The starting design is an antibody Fv modelled against a small CPxCG-related zinc finger protein from Syntrophomonadaceae. Its heavy chain meets the target mainly along one strand, while its light chain covers a loop and a second strand.

Target: MAISDDLAYELAYLSANGLDLEWSDMVCPDCGSKLTVIAVNDNRVPDFEVVICPVCEAQVKRIRADIGYRIAEIKTSAP

Starting design: VH: EVKLVESGPELKKPGETVKISCKASGFTLTDHDINWVKQAPGKGLKWMGWINARTGKPTYADDFKGRFAFSLETSASTAYLQINNLKNEDTATYFCARVSVEDGAMVYWGQGTTLTVSS VL: DIVMTQAPATLSVTPGDRVSLSCRASQSVYKQLYWYQQKSHESPRLLLKYISQLASGIPSRFSGSGSGSDFTLTINSVEPEDVGMYYCQNTWDEPETFGGGTKLEIK

A model of the two together, with the target as the first chain:
Amino acid sequence: MAISDDLAYELAYLSANGLDLEWSDMVCPDCGSKLTVIAVNDNRVPDFEVVICPVCEAQVKRIRADIGYRIAEIKTSAP
Amino acid sequence: EVKLVESGPELKKPGETVKISCKASGFTLTDHDINWVKQAPGKGLKWMGWINARTGKPTYADDFKGRFAFSLETSASTAYLQINNLKNEDTATYFCARVSVEDGAMVYWGQGTTLTVSS
Amino acid sequence: DIVMTQAPATLSVTPGDRVSLSCRASQSVYKQLYWYQQKSHESPRLLLKYISQLASGIPSRFSGSGSGSDFTLTINSVEPEDVGMYYCQNTWDEPETFGGGTKLEIK
């Protein structure tokens, strides 16, 4: 999975500080972009976010993300 | 070929425990989340929740919090559903399913495991 | 929880008929609406994704329409092999609920 160096650093920092990172793969219903979404949770008070496609700005899905989420476009090489 | 093969039928008594397996082939299990779906006899499909393939963290629908446990054995490419303290209403077929990245939906389904719980 | 309501519960038809199956959500699910077919003693099979897009390998006689909270699955010319249960599913929000299903049968 190719993610930016800045994103990789931030995810490592968040994990090192005890936050739960939940990876989910999604497809934008409007433009078909394949996305990796990383929800950031502290598991204290549930909170929810609407995922916005970084390519076309469509609303993709509502997810649990107590702190927030991070997102990257992916290439699929699955069977 | 992506395949999910579930363990065989189970006959149990109330109070017992069952562990249903879902063996994955044709893909790397840790790259793809596994969903679980219940279908009671003559009834519709009921989403139970899923297990995050990267972290092993399960998420349960409210009706399945407590006696139900999802887990992974990555070295065996297998996901598990365990049901403790079985009740008669647990009688159902249980499916494991994987989301297709291309379709964004549950495309790959196991064949189902029939569980009968009776006194 | 988003409640998915399907109607009718049973639909009896003659091969060649054009039929429509209803699915209503208790709140908007945007485009996160899927349709599945389940034949007797089989696992569910994805028919339509994102309301109206055919899944791989699904015949063009199946189509979907609707928006927001009111959706329709249409089978343009029913064939005998279409007998089975049809389910809609919300994937907008958890729990990713299914509708109660519509049974399609041949007269």
């Amino acid at each position: 999975m190719a993610i930016s160096d800045d994103l990789a650093y931030e995810l490592a920092y968040l994990s090192a500080n005890g936050l739960d990172l939940e990876w989910s793969d999604m497809v934008c219903p409007d433009c078909g972009s394949k996305l990796t979404v990383i929800a950031v949770n502290d598991n204290r008070v549930p909170d929810f976010e609407v995922v916005i496609c970084p390519v076309c700005e469509a609303q993709v899905k509502r997810i649990r993300a107590d702190i927030g989420y991070r997102i990257a476009e992916i290439k699929t090489s699955a069977p | 070929e992506v395949k999910l093969v579930e363990s065989g039928p189970e006959l149990k008594k109330p109070g017992e425990t069952v562990k249903i397996s879902c063996k994955a082939s044709g893909f790397t299990l840790t790259d793809h989340d596994i969903n679980w779906v219940k279908q009671a006899p003559g009834k519709g499909l009921k989403w139970m929740g899923w297990i995050n393939a990267r972290t092993g963290k399960p998420t349960y629908a409210d009706d399945f919090k407590g006696r139900f446990a999802f887990s992974l054995e990555t070295s065996a490419s297998t996901a598990y559903l365990q049901i403790n303290n079985l009740k008669n209403e647990d009688t159902a077929t249980y499916f494991c399913a994987r989301v297709s990245v291309e379709d964004g939906a549950m495309v790959y389904w196991g064949q189902g495991t029939t569980l009968t719980v009776s006194s | 929880d988003i409640v998915m309501t399907q109607a009718p519960a049973t639909l009896s038809v003659t091969p060649g008929d054009r039929v429509s199956l209803s699915c209503r959500a208790s709140q908007s699910v945007y485009k996160q609406l899927y349709w599945y077919q389940q034949k007797s003693h089989e696992s569910p099979r994805l028919l339509l994704k994102y309301i109206s897009q055919l899944a791989s390998g699904i015949p063009s006689r199946f189509s979907g329409s609707g928006s927001g909270s009111d959706f329709t699955l249409t089978i343009n010319s029913v064939e005998p092999e279409d007998v089975g249960m049809y389910y809609c599913q919300n994937t907008w929000d958890e729990p990713e609920t299914f509708g109660g299903g519509t049974k399609l049968e041949i007269k």

Antibody residues carry H: or L: and are numbered sequentially along each chain; target residues have no prefix. All structures and outcomes here are computed, and none has been measured. Each mutant is compared with the template, the best design up to that point.

## Mutant 1: L:Y30S

L:Tyr30, in CDR-L1, rests against target Gln59. Changing it to serine is predicted to be neutral. Serine only grazes Gln59, so the ring's contact seems dispensable.

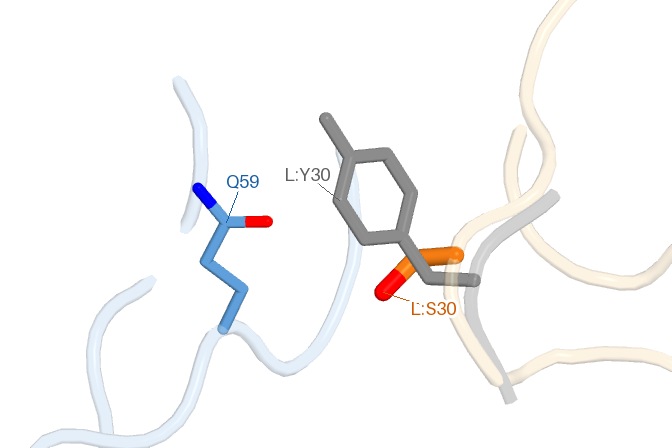
L:Y30S beside Gln59, with the old side chain gray, the new one orange and target residues blue. The close-ups each come from a single predicted structure, whose polar contacts are dashed; a bond that most other predictions lack is treated as absent in the text.

## Mutant 2: H:A53T + H:R54Y

In CDR-H2, H:Ala53 makes no lasting target contact, while H:Arg54 lies against Trp23. The double mutant underperforms in silico. It has no reliable modelled pose, and the effects of the two changes cannot be separated.

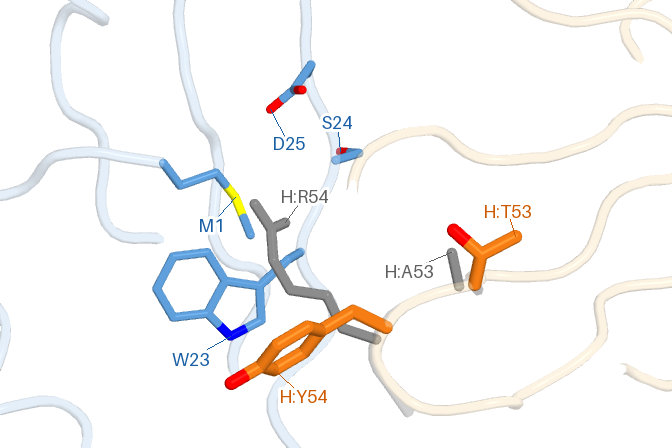
H:A53T + H:R54Y with Met1, Trp23, Ser24 and Asp25.

## Mutant 3: H:R54Y + L:W92D

The same change next to Trp23 is paired with one in CDR-L3. There, L:Trp92 spreads across Val50, Gln59, Val60, Lys61 and Arg62, and its backbone hydrogen-bonds to that of Arg62. The pair is expected to reduce affinity sharply, and no dependable pose emerges. Trading a broad ring for a small charged group is a plausible cause, though the heavy-chain change may contribute.

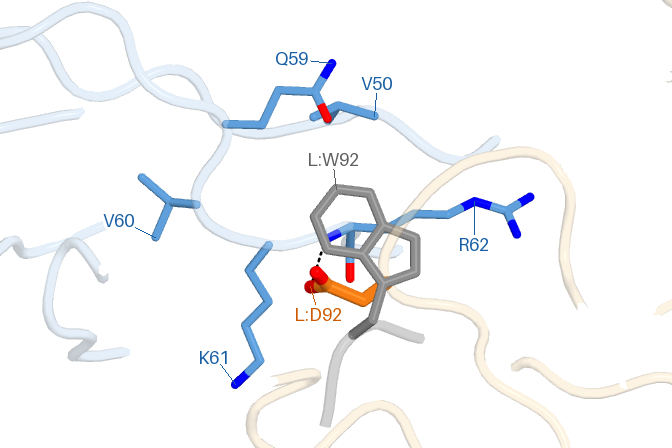
L:W92D with Val50 and Gln59 through Arg62.

## Mutant 4: L:Y50T

L:Tyr50, in CDR-L2, contacts Val27 and Pro29 and hydrogen-bonds to the Val27 backbone. Threonine is predicted to leave binding about the same. It retains only the Pro29 contact, which suggests that the hydrogen bond adds little.

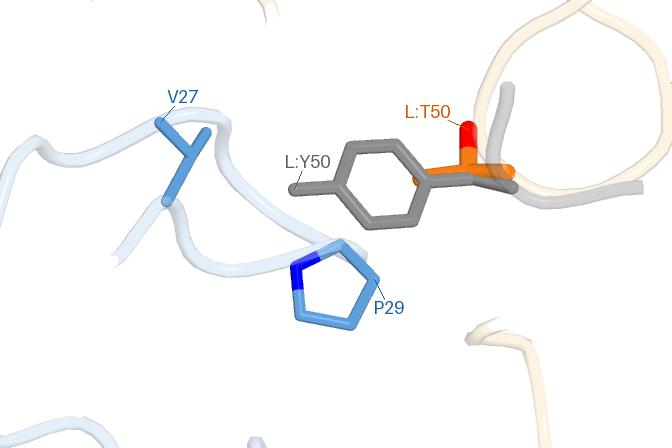
L:Y50T with Val27 and Pro29.

## Mutant 5: H:D31S

H:Asp31, in CDR-H1, only brushes Asp25. Serine here is predicted to be neutral. It stays just as peripheral, so the two acids were probably too far apart to repel each other much.

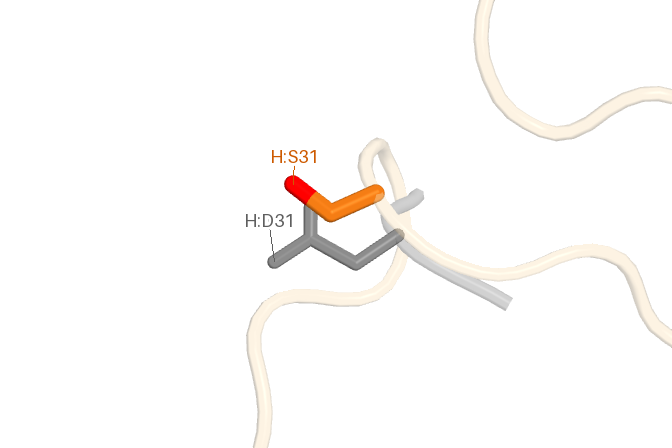
H:D31S, with no target residue near enough to be drawn.

## Mutant 6: L:Q32F

L:Gln32, in CDR-L1, hydrogen-bonds to the backbone of Val60. Phenylalanine is predicted to be strongly deleterious, and the complex can no longer be placed with confidence. The ring cannot make that bond, and it may also crowd the target's backbone.

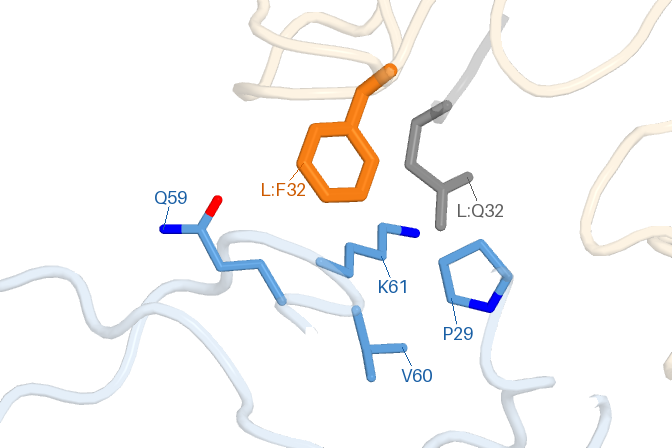
L:Q32F with Pro29, Gln59, Val60 and Lys61.

## Mutant 7: H:K57R

H:Lys57, in CDR-H2, forms salt bridges with Asp20 and Glu22. With arginine, expected affinity hardly moves. The new side chain keeps the positive charge but pairs only with Asp20, so the exact pairing appears unimportant.

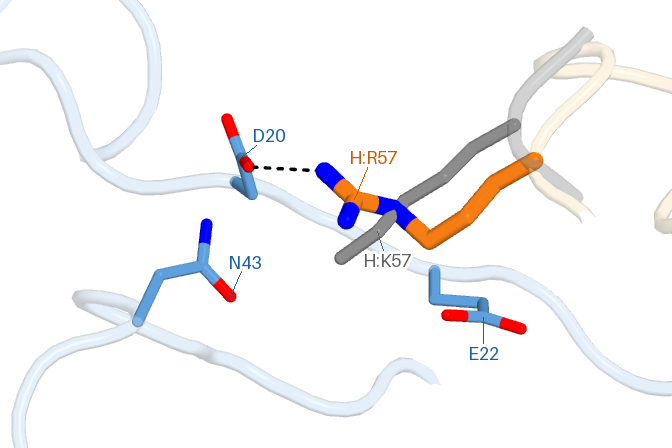
H:K57R with Asp20, Glu22 and Asn43.

## Mutant 8: L:W92I

Isoleucine replaces L:Trp92, which covers Val50 and the stretch from Gln59 to Arg62. This change is predicted to diminish binding greatly, and it leaves no trustworthy pose. Hydrophobicity alone seems insufficient, as a short branched side chain cannot span the same surface as a flat indole.

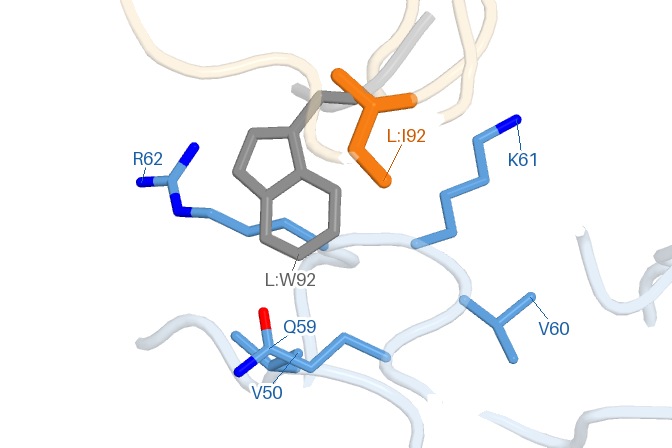
L:W92I with Val50 and Gln59 through Arg62.

## Mutant 9: L:Y50F

Phenylalanine removes just the hydroxyl of L:Tyr50, the group that bonds to the Val27 backbone. The mutant outperforms the starting design in silico and becomes the template. The ring still lies against Val27 and Pro29. This nonpolar patch may favor a plain ring, since burying a hydroxyl can cost more in lost hydration than its hydrogen bond repays.

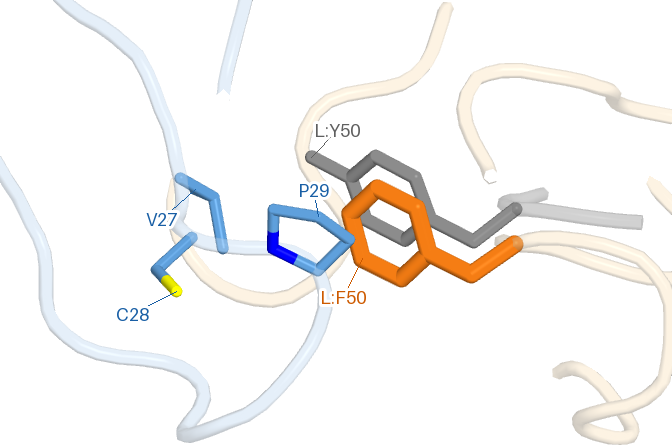
L:Y50F with Val27, Cys28 and Pro29.

## Mutant 10: H:G104K

H:Gly104, in CDR-H3, makes only glancing contact with Val27. Lysine is expected to reduce affinity. It reaches Asp25, Met26 and Val27, but H:Val101 loses its contact with Lys34. The long side chain may displace the loop, so added contact need not mean a better fit.

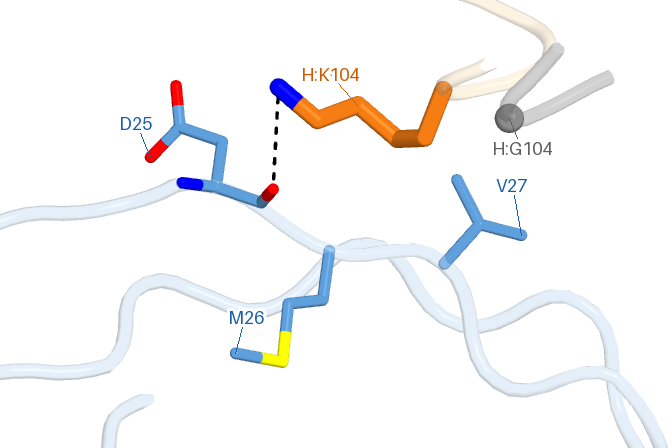
H:G104K with Asp25, Met26 and Val27.

## Mutant 11: H:K57Y + L:K31N

In this template H:Lys57 pairs with Glu22, while L:Lys31, in CDR-L1, lies against Pro29 and Asp30 and forms a salt bridge with the latter. Together the changes are predicted to be deleterious, and the pose becomes uncertain. Each removes a positive charge facing a target acid, but their individual shares are unknown.

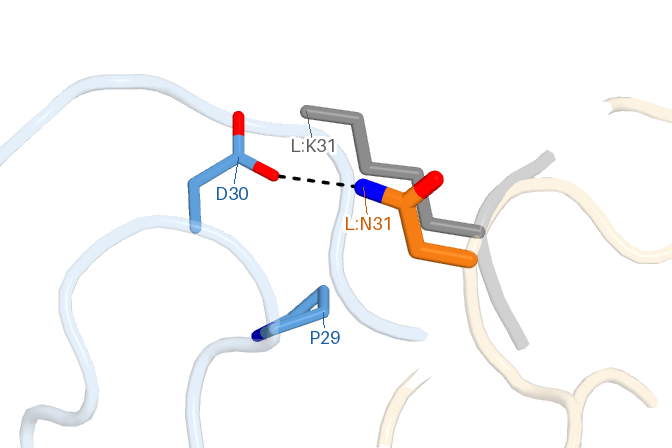
L:K31N with Pro29 and Asp30.

## Mutant 12: L:K31R

Arginine takes the place of L:Lys31, next to Pro29 and Asp30. The mutant performs on a par with the template in silico. The Pro29 contact and the salt bridge to Asp30 both persist, so either basic residue seems to serve.

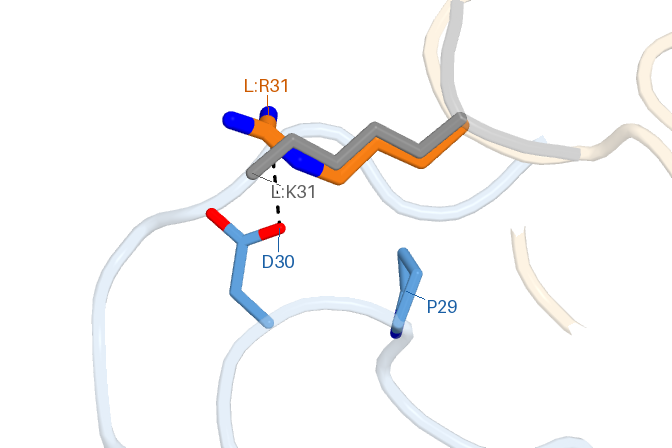
L:K31R with Pro29 and Asp30.

## Mutant 13: L:W92Y

Tyrosine puts a smaller aromatic ring where L:Trp92 spans Val50 and Gln59 through Arg62. It is predicted to diminish binding. It keeps Lys61, Arg62 and the backbone hydrogen bond but loses Val50, Gln59 and Val60. The indole's full reach probably matters.

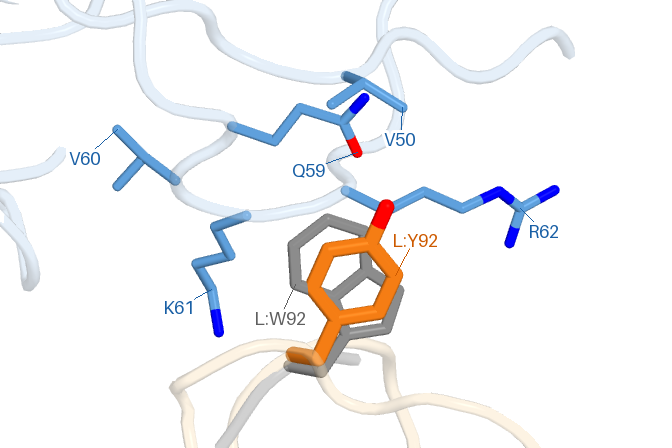
L:W92Y with Val50 and Gln59 through Arg62.

## Mutant 14: L:D93E

L:Asp93, in CDR-L3, sits against Arg62 and forms a salt bridge with it. Glutamate is expected to enhance affinity, and the change joins L:Y50F in the template. The salt bridge remains, without the close packing. The extra methylene may let the charges meet more comfortably, though the contacts do not establish this.

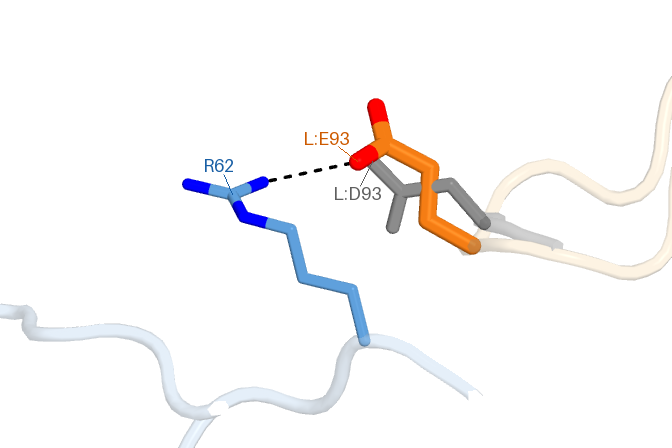
L:D93E with Arg62.

## Mutant 15: L:F50D

Aspartate replaces L:Phe50, which covers Val27 and Pro29. The mutant underperforms in silico by a wide margin. Only the Pro29 contact survives at this position, although H:Trp50 now touches Glu22 and H:Lys57 regains Asp20. Threonine also lost Val27 yet matched tyrosine, so the likelier problem is a charge against a nonpolar patch.

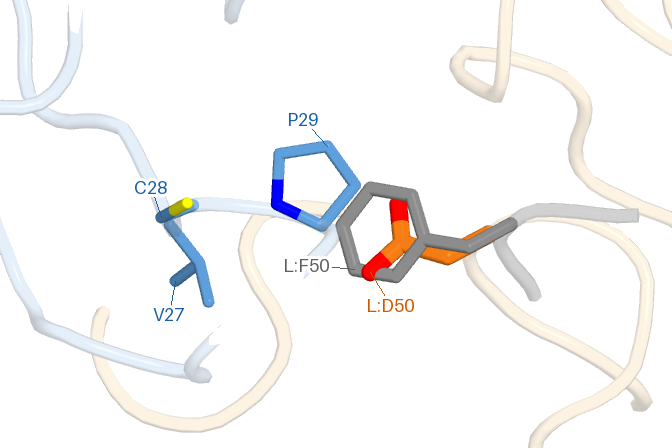
L:F50D with Val27, Cys28 and Pro29.

## Mutant 16: H:M106E + L:Y30S

H:Met106, in CDR-H3, has no persistent target contact, and L:Tyr30 leans on Gln59. The combination is predicted to boost binding substantially, and both changes enter the template. H:Glu106 makes no steady contact either, and L:Ser30 merely skims Gln59. Elsewhere, H:Trp50 gains Glu22, H:Lys57 gains Asp20 and H:Val101 gains Asp25.

L:Y30S was neutral in the starting design, which hints that H:Glu106 acts indirectly, perhaps by reshaping its loop. It is never tested alone, however, so the credit belongs to the pair.

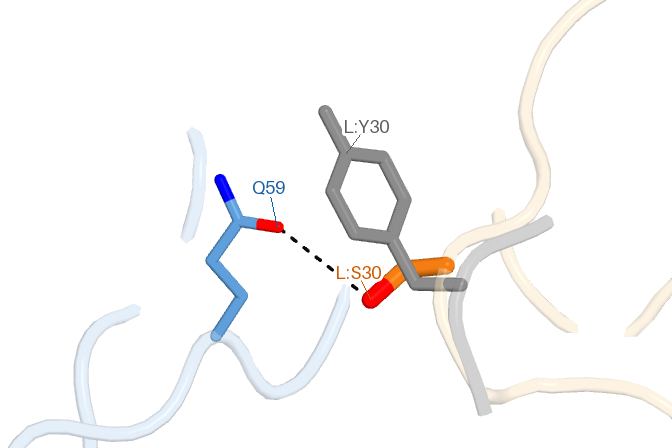
L:Y30S with Gln59.

## Mutant 17: L:W92E + L:E96W

Within CDR-L3, L:Trp92 covers Val50 and Gln59 through Arg62, and L:Glu96 forms a salt bridge with Lys61. Swapping their side chains is predicted to be deleterious. L:Glu92 touches only Lys61 and Arg62, hydrogen-bonding to the Arg62 backbone, and L:Trp96 scarcely reaches Lys61. L:Gln32 picks up Lys61, while H:Trp50 loses Glu22. The lost ring coverage, the lost salt bridge or both could be responsible.

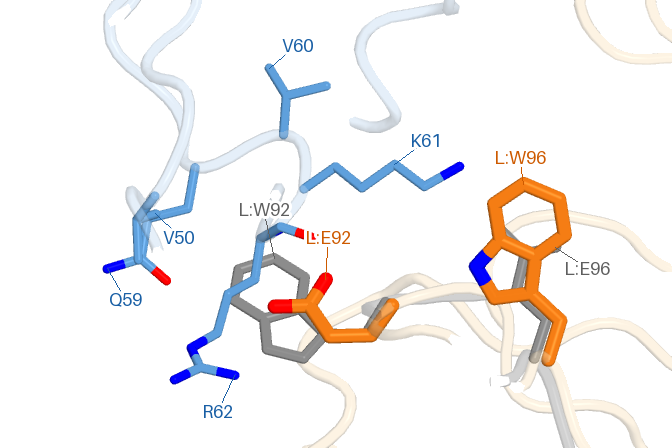
L:W92E + L:E96W with Val50 and Gln59 through Arg62.

## Mutant 18: H:K57I

H:Lys57, again paired with Asp20 and Glu22, becomes isoleucine. The change is predicted to be neutral. Isoleucine makes no salt bridge and only brushes Glu22. The charge pairs seem to contribute little in this template, perhaps because water competes for them.

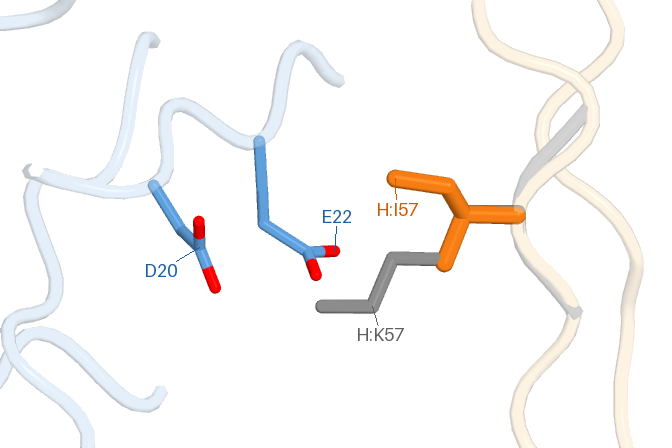
H:K57I with Asp20 and Glu22.

## What the target favors

The best design is mutant 16, which carries H:M106E + L:Y30S + L:Y50F + L:D93E. It far outperforms the starting design in silico, and its interface is modelled with confidence.

Final design: VH: EVKLVESGPELKKPGETVKISCKASGFTLTDHDINWVKQAPGKGLKWMGWINARTGKPTYADDFKGRFAFSLETSASTAYLQINNLKNEDTATYFCARVSVEDGAEVYWGQGTTLTVSS VL: DIVMTQAPATLSVTPGDRVSLSCRASQSVSKQLYWYQQKSHESPRLLLKFISQLASGIPSRFSGSGSGSDFTLTINSVEPEDVGMYYCQNTWEEPETFGGGTKLEIK

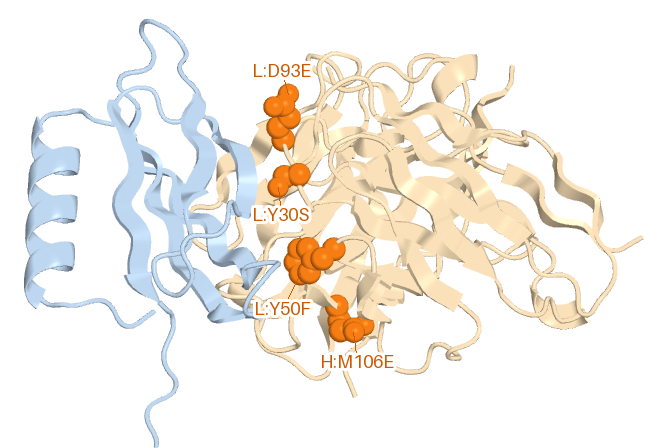
The final complex, with the target pale blue, the antibody pale orange and side chains that differ from the start shown as orange spheres.

The predictions point to the light chain as the core of the interface. They favor tryptophan at L:92, spread over Val50 and Gln59 through Arg62, and a hydrogen-bonding glutamine at L:32 facing the Val60 backbone. The Val27 and Pro29 patch prefers a nonpolar ring at L:50. Among the charges, glutamate at L:93 suits Arg62, and lysine or arginine at L:31 suits Asp30. L:Glu96 pairs with Lys61, though its value is not isolated.

On the heavy chain, H:Asn52 and H:Arg54 meet Trp23, and H:Val101 lies against Asp25 through Val27 and Lys34. The predictions favor leaving glycine at H:104 and keeping H:Glu106 together with L:Ser30, while H:31 and H:57 tolerate the single changes tried. They argue against a smaller side chain at L:92, a bulky ring at L:32, an acid at L:50 and a long basic residue at H:104.